# Designing a nanobody against a Nif-specific regulatory protein

Our target is a sigma 54-family Nif-specific regulatory protein from Desulfotignum, possibly a single domain of it.

Target sequence: MAHQLTSITGIVIPASWDTSGAILGSAIVTFDEDIVTVADTRAGRLLLQHLRKTVTVRGTLTTGTGSKTIEVLDFHLSNPGDAA

Starting nanobody, numbered sequentially along the chain: QVQLQESGGGLVQPGGSLRLSCAASGSVFSLAEMGWYRQAPGKQRELVAAISINGVTDYADSVKGRFTISRDNAKNTVYLQMNSLKPEDTAVYYCTADLSRPLSFYWGQGTQVTVSS

Structure prediction before any mutation:
Amino acid sequence: MAHQLTSITGIVIPASWDTSGAILGSAIVTFDEDIVTVADTRAGRLLLQHLRKTVTVRGTLTTGTGSKTIEVLDFHLSNPGDAA
Amino acid sequence: QVQLQESGGGLVQPGGSLRLSCAASGSVFSLAEMGWYRQAPGKQRELVAAISINGVTDYADSVKGRFTISRDNAKNTVYLQMNSLKPEDTAVYYCTADLSRPLSFYWGQGTQVTVSS
């Protein structure tokens, strides 16, 4: 089965926490109101350094019942004022 | 379910000031990180300011020292005081609410701010 790479652009938000309230994982909120959970991989964890920033993430998107998850390959930050 | 209603946008000359307000419906305001994002035509939507449930703030570098975010939990309202406005601040400004349980994120409808002489 071929895996397709998908790019999504959105805002990084916290999405999971440990019992002490420390942030463990993130999600991407798109501008068309989707929330895409970031899978727990090395590349995905780097997004925790970029909360509230606009990013474009490239990876493998998996859609489940009422949920979406991306396994991040790479990402780049969108600088303020950059063209969409 | 959260509804966000922005107000206070408009046309202002460079160097002027505006104060944006965003009223949130529902009992969960005090549990949300609130924020302001902006989008200029043809540009990506970007953070302007955010304020946590405990009052901790974060600002984009381009607005530090000129803009101030605050919240009034009794009125379920977040504010953005914008001073020393520049043409580069021209954008639609969106209020946001970020909730953890359940995970949800809400965008307001946006209010236009135009800075021109």

The structures here are computed rather than measured, so take every effect on binding as a prediction.

## Step 1: S104W

Let's talk about S104W. It is predicted to hurt binding badly. In the starting design, our first parent sequence, S104 sits in the binder's CDR3 loop and only grazes target I35. With tryptophan there, the complex has no reliable modeled arrangement. Perhaps the large ring doesn't fit, or perhaps it disturbs the loop. We keep the serine.

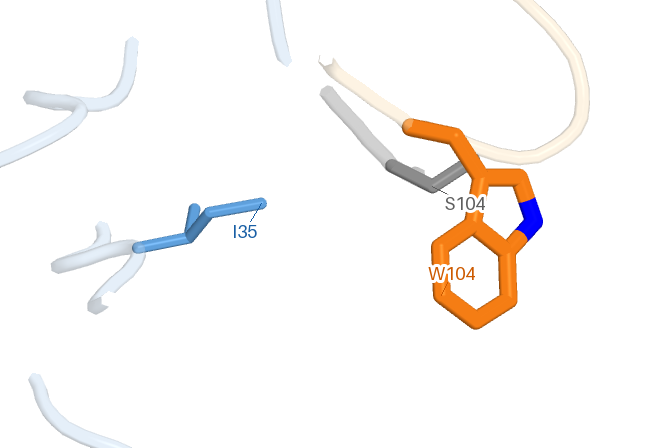
S104W near target I35, with the old side chain in gray, the new one in orange and target residues in blue. Dashes in these pictures mark polar contacts in a single prediction; the discussion ignores those that don't recur across predictions.

## Step 2: D58Q

Bearing the D58Q substitution, the binder is expected to bind less strongly. D58, in CDR2, forms a salt bridge with target R52. Glutamine still rests against that arginine and adds a hydrogen bond to the backbone of target L51. Elsewhere, binder E33 packs against R52 and binder D98 gains a salt bridge to it. None of this appears to make up for the lost charge at 58, so the aspartate stays.

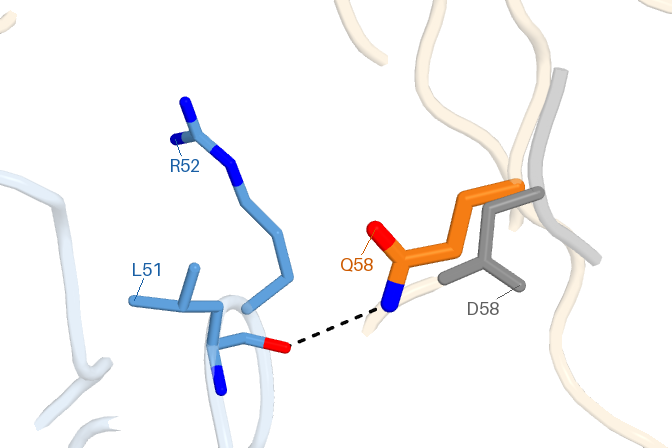
D58Q with target L51 and R52.

## Step 3: F105T

F105T, applied to this binder, yields a far looser predicted interaction. F105, in CDR3, lies against I13 and V29, two hydrophobic residues on the target's strands. Threonine is much smaller and partly polar, so it probably can't cover that surface, and no convincing bound structure emerges. We leave this edit behind.

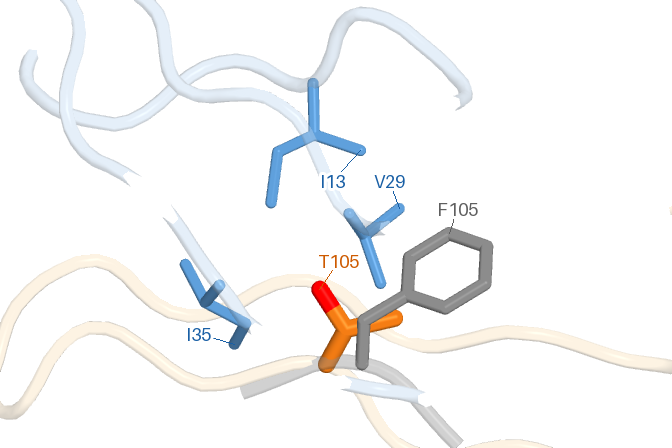
F105T with target I13, V29 and I35.

## Step 4: F105M

Following F105M, this binder is expected to bind much less tightly. Methionine is hydrophobic and fairly long, but it replaces a flat, rigid ring with a flexible chain. The placement on the target again becomes uncertain, which suggests that I13 and V29 need more than just a greasy neighbor. The parent sequence stands.

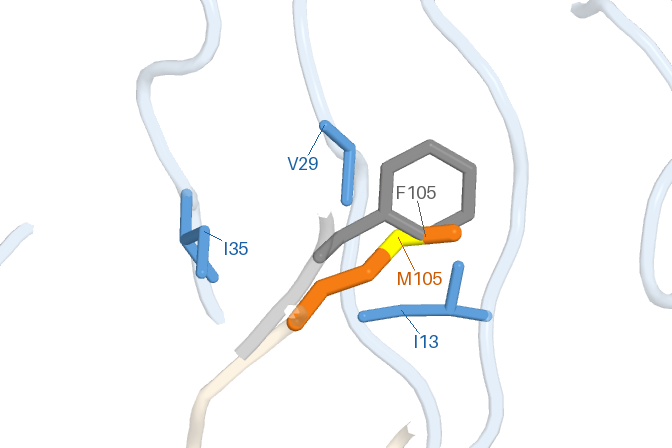
F105M beside target I13, V29 and I35.

## Step 5: L103K

Here's my read on L103K: probably no real difference in predicted affinity. L103, in CDR3, packs against target A15 and I35. Lysine keeps A15, exchanges I35 for I13, and makes a hydrogen bond to the backbone of target P14. Its long hydrocarbon stem can plausibly stand in for leucine. With no clear gain, we keep L103.

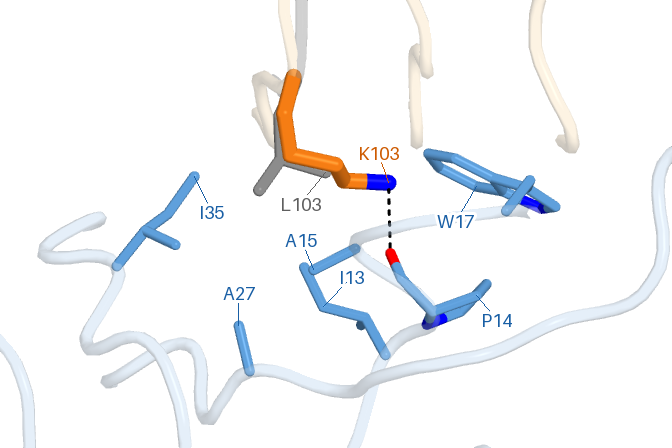
L103K among target I13, P14, A15, W17, A27 and I35.

## Step 6: E33Q

E33Q, compared with the parent sequence, is predicted to reduce affinity sharply. Binder E33, in CDR1, makes a second salt bridge to target R52, alongside binder D58. Glutamine has nearly the same shape but no charge, and the variant can't be placed on the target with confidence. I infer that the charge matters, and the glutamate stays.

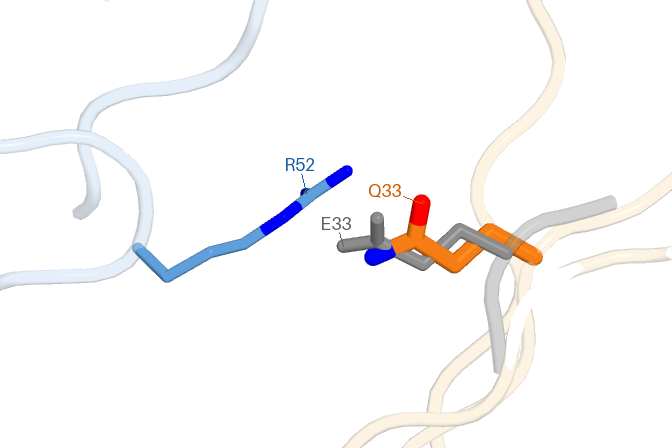
Binder edit E33Q with target R52.

## Step 7: L103Q

Let's talk about L103Q. In the model, it hurts binding. Glutamine gives up leucine's contact with target I35 and rests on I13 and A15, much as lysine does, but without the hydrogen bond to target P14. A polar amide may be a poor trade on this nonpolar patch when it finds no such partner. We don't carry it forward.

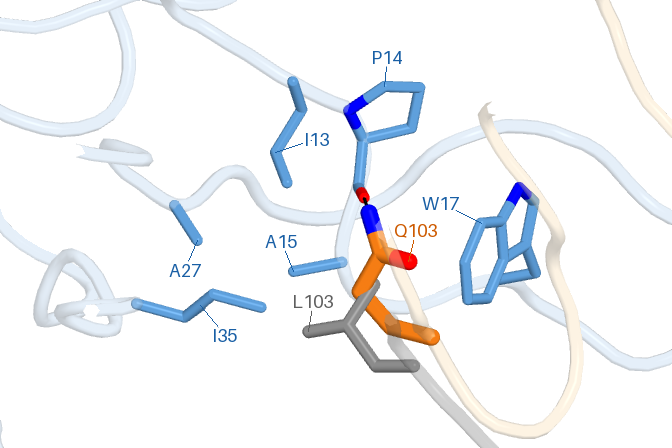
L103Q among target I13, P14, A15, W17, A27 and I35.

## Step 8: S104P

Bearing the S104P substitution, the binder is predicted to bind far less strongly, with no dependable docked structure. Serine's faint touch on target I35 doesn't explain so large a loss. Proline restricts the backbone and removes its amide hydrogen. Taken with tryptophan, this hints that S104 supports the loop's shape between L103 and F105, so we retain it.

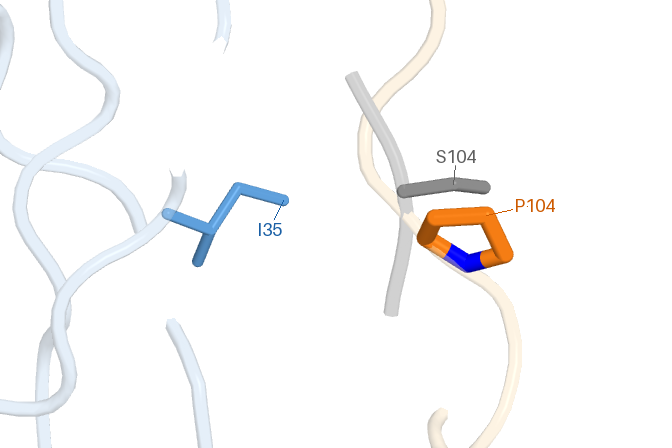
S104P near target I35.

## Step 9: F105L

F105L, applied to this binder, yields much looser computed binding. Leucine ought to suit target I13 and V29 chemically, yet the complex has no well-defined arrangement. It is shorter than phenylalanine and lacks the broad aromatic face, so it may leave that surface poorly filled. F105 stays.

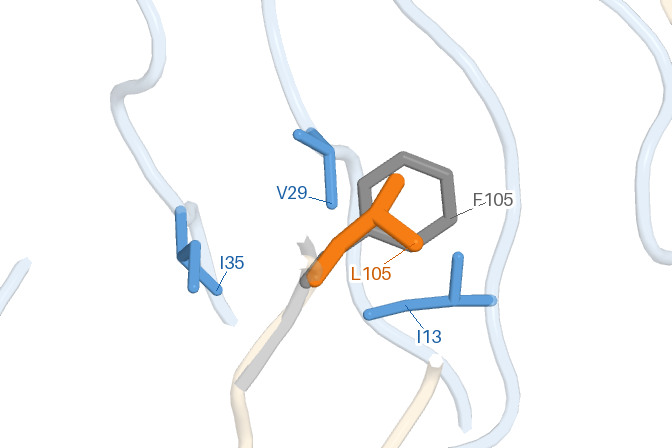
F105L with target I13, V29 and I35.

## Step 10: D58R

Following D58R, this binder is expected to bind far less tightly. We are replacing the negative partner of target R52 with a larger, positive side chain, and no trustworthy complex results. The likely cause is the lost salt bridge, compounded by repulsion between two arginines. The edit is dropped.

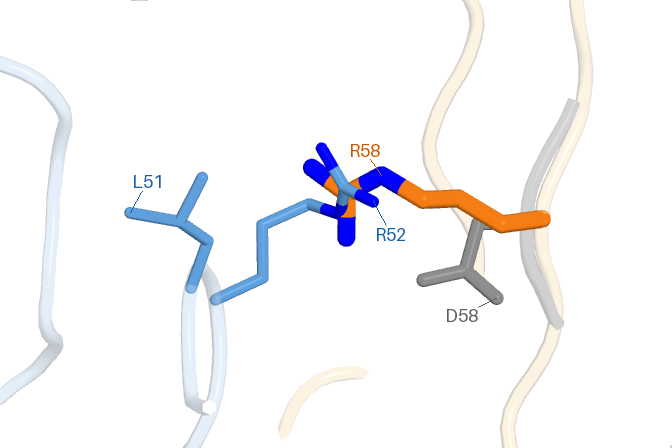
D58R laid onto the parent sequence's pose, with target L51 and R52.

## Step 11: F105V

Here's my read on F105V: probably a large loss in predicted affinity. Valine is short and branched, with little of the reach that brings phenylalanine to target I13 and V29, and the binder's position is again unresolved. Threonine, methionine, leucine and valine all point toward a need for the ring's size and shape. We keep F105.

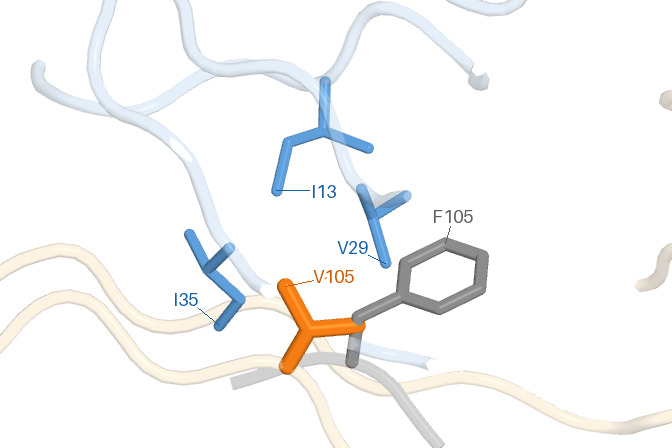
F105V beside target I13, V29 and I35.

## Step 12: D58G

D58G, compared with the parent sequence, is predicted to reduce affinity greatly. Glycine offers target R52 neither a charge nor a side chain to lean on, and the binding arrangement becomes uncertain. That may be why glutamine, which at least preserves contact, costs less. Aspartate remains our choice.

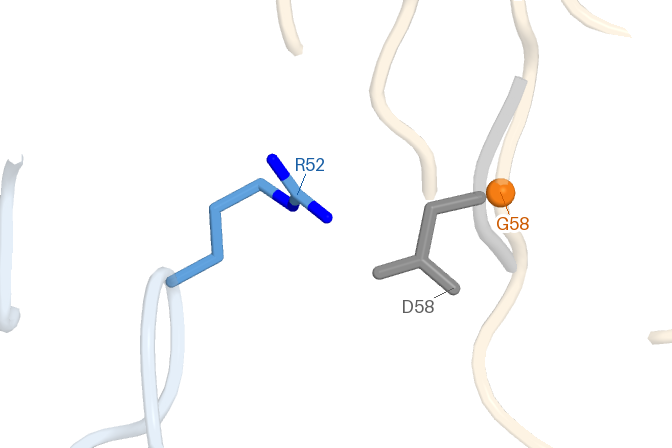
D58G laid onto the parent sequence's pose, with target R52.

## Step 13: E33L

Let's talk about E33L. It is predicted to hurt binding. Leucine gives up the salt bridge to target R52 and settles against target P14 and W17. Binder D58 loses its bridge to R52 as well. In the framework, binder R45 and W107 leave target F31, while binder Q44 picks it up.

The new hydrophobic contacts may explain why leucine costs less than glutamine, but they don't seem to replace the charge pairing. We keep the glutamate.

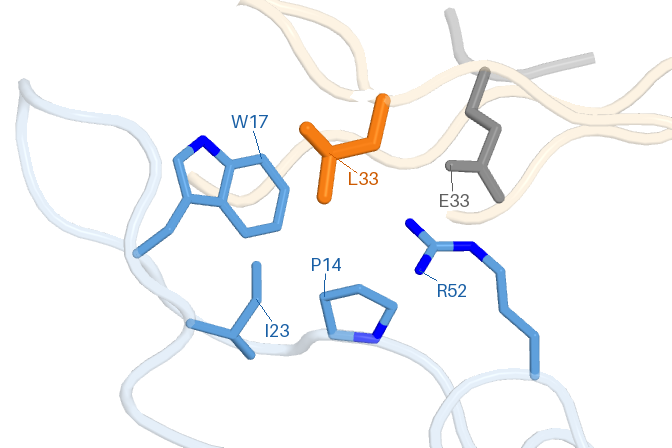
Binder edit E33L with target P14, W17, I23 and R52.

## Step 14: D98L

Bearing the D98L substitution, the binder is predicted to bind more strongly. D98, in CDR3, only brushes target I13 and P14, and both are nonpolar, with little to offer a carboxylate. Leucine packs against both. The gain plausibly comes from covering that surface and no longer holding a charge beside it. The D98L variant becomes the parent sequence.

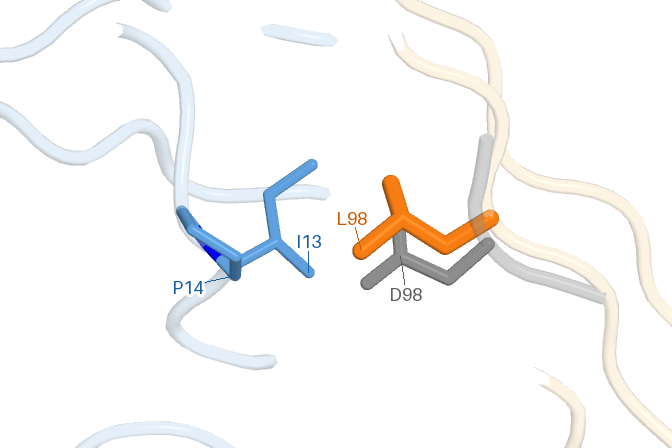
D98L with target I13 and P14.

## Step 15: L103I

L103I, applied to this binder, yields predicted binding about equal to that of the parent sequence. Here L103 touches target I13, A15 and I35. Isoleucine keeps A15 and trades the other two for W17.

The framework contacts shift too. Binder Y37 and W107 gain hydrogen bonds to the backbone of target R52 and T30, respectively. Binder K43 leaves target G81, and binder Q44 loses its hydrogen bonds to the backbone of target D82 and A83. These exchanges seem to balance, and we keep leucine.

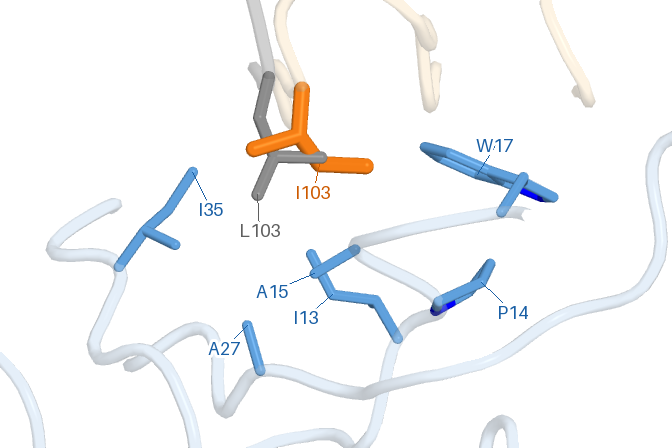
L103I among target I13, P14, A15, W17, A27 and I35.

## Step 16: E33Q

Following E33Q, now made alongside L98, this binder is expected to bind much less tightly. This time we can see the contacts: glutamine loses the salt bridge to target R52 and merely skims target P14. Binder A50 also leaves R52, and binder Q44 loses its backbone hydrogen bond with target D82. Binder Y37 and W107 gain hydrogen bonds to the backbone of target R52 and T30, apparently too little to compensate. The glutamate stays.

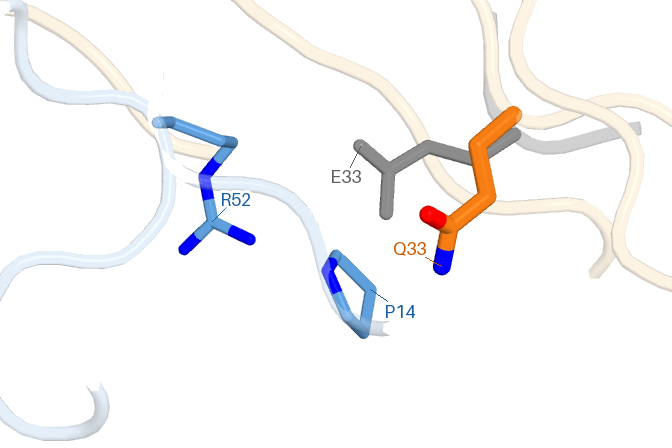
Binder edit E33Q with target P14 and R52.

## Step 17: Y106H

Here's my read on Y106H: probably no real change in computed affinity. Y106, in CDR3, has no persistent contact with the target, and histidine only just reaches the target's own E33. Neither ring appears to do much at the interface, so we stay with tyrosine.

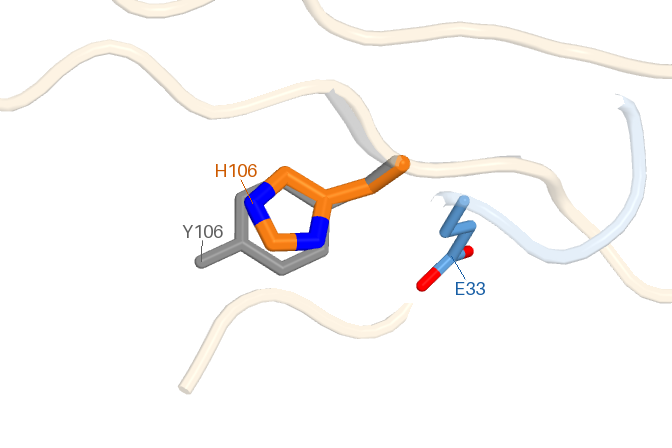
Y106H near target E33.

## Step 18: L98P

L98P, compared with the parent sequence, is predicted to enhance affinity. Leucine lies against target I13 and P14, while proline keeps P14 and exchanges I13 for W17. Its nonpolar ring suits a tryptophan neighbor, and it may also steady CDR3.

Other contacts move with it. Binder A32 now meets target W17, and binder Q44 takes over target F31 from binder R45. R45 also loses its backbone hydrogen bond to target T54 but gains a salt bridge with target E33, and binder W107 leaves target I11. The benefit may come from this wider adjustment as well as from the proline's own packing. We carry P98 forward.

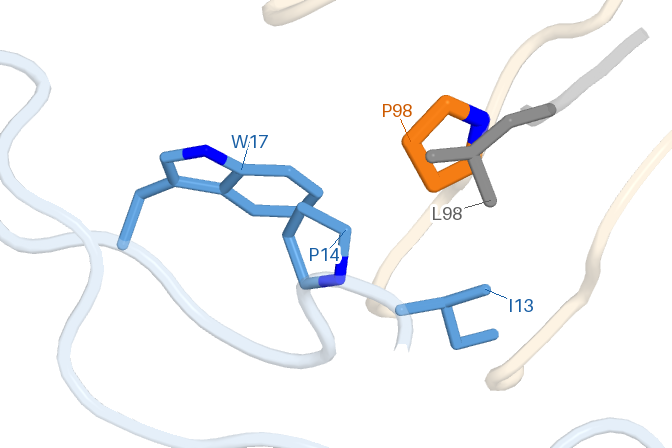
L98P with target I13, P14 and W17.

## The resulting design

The best design differs from the start by just D98P, reached by way of leucine. It is predicted to bind far better than the starting nanobody, though its modeled interface is only moderately certain.

Final sequence: QVQLQESGGGLVQPGGSLRLSCAASGSVFSLAEMGWYRQAPGKQRELVAAISINGVTDYADSVKGRFTISRDNAKNTVYLQMNSLKPEDTAVYYCTAPLSRPLSFYWGQGTQVTVSS

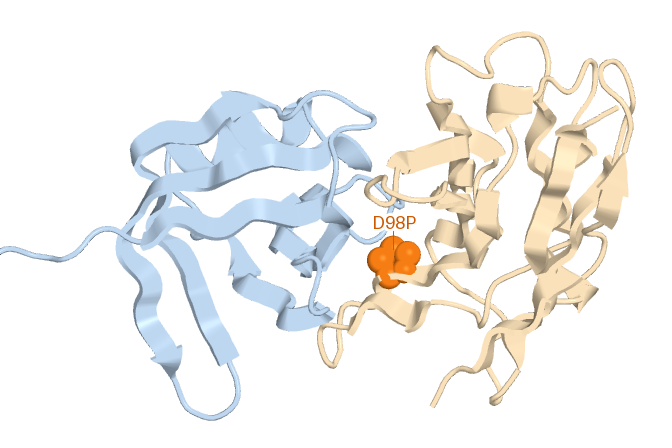
The whole final complex, with the target in pale blue, the binder in pale orange and the changed side chain, P98, as orange spheres.

## What this target wants

The predictions favor two acidic binder residues, E33 and D58, paired with target R52, while binder L47 and A50 pack against that arginine. Every replacement tried for either acid lowers predicted affinity.

On the target's nonpolar strand surface, they favor phenylalanine at binder 105, against I13, and a nonpolar residue at binder 98, with proline against P14 and W17 the best of those tried. Binder 103, near target A15, is more forgiving: leucine, isoleucine and lysine perform alike, while glutamine falls short. Binder 106 accepts tyrosine or histidine.

The modeled framework contributes too, with binder Y37 on target I11, R45 paired with target E33, and K43 and Q44 along the target's C-terminal tail, although no edit tests these positions.

The predictions argue against removing or reversing the binder's charges around target R52, replacing the ring at 105 with a smaller or more flexible side chain, returning to aspartate at 98, and putting tryptophan or proline in place of S104.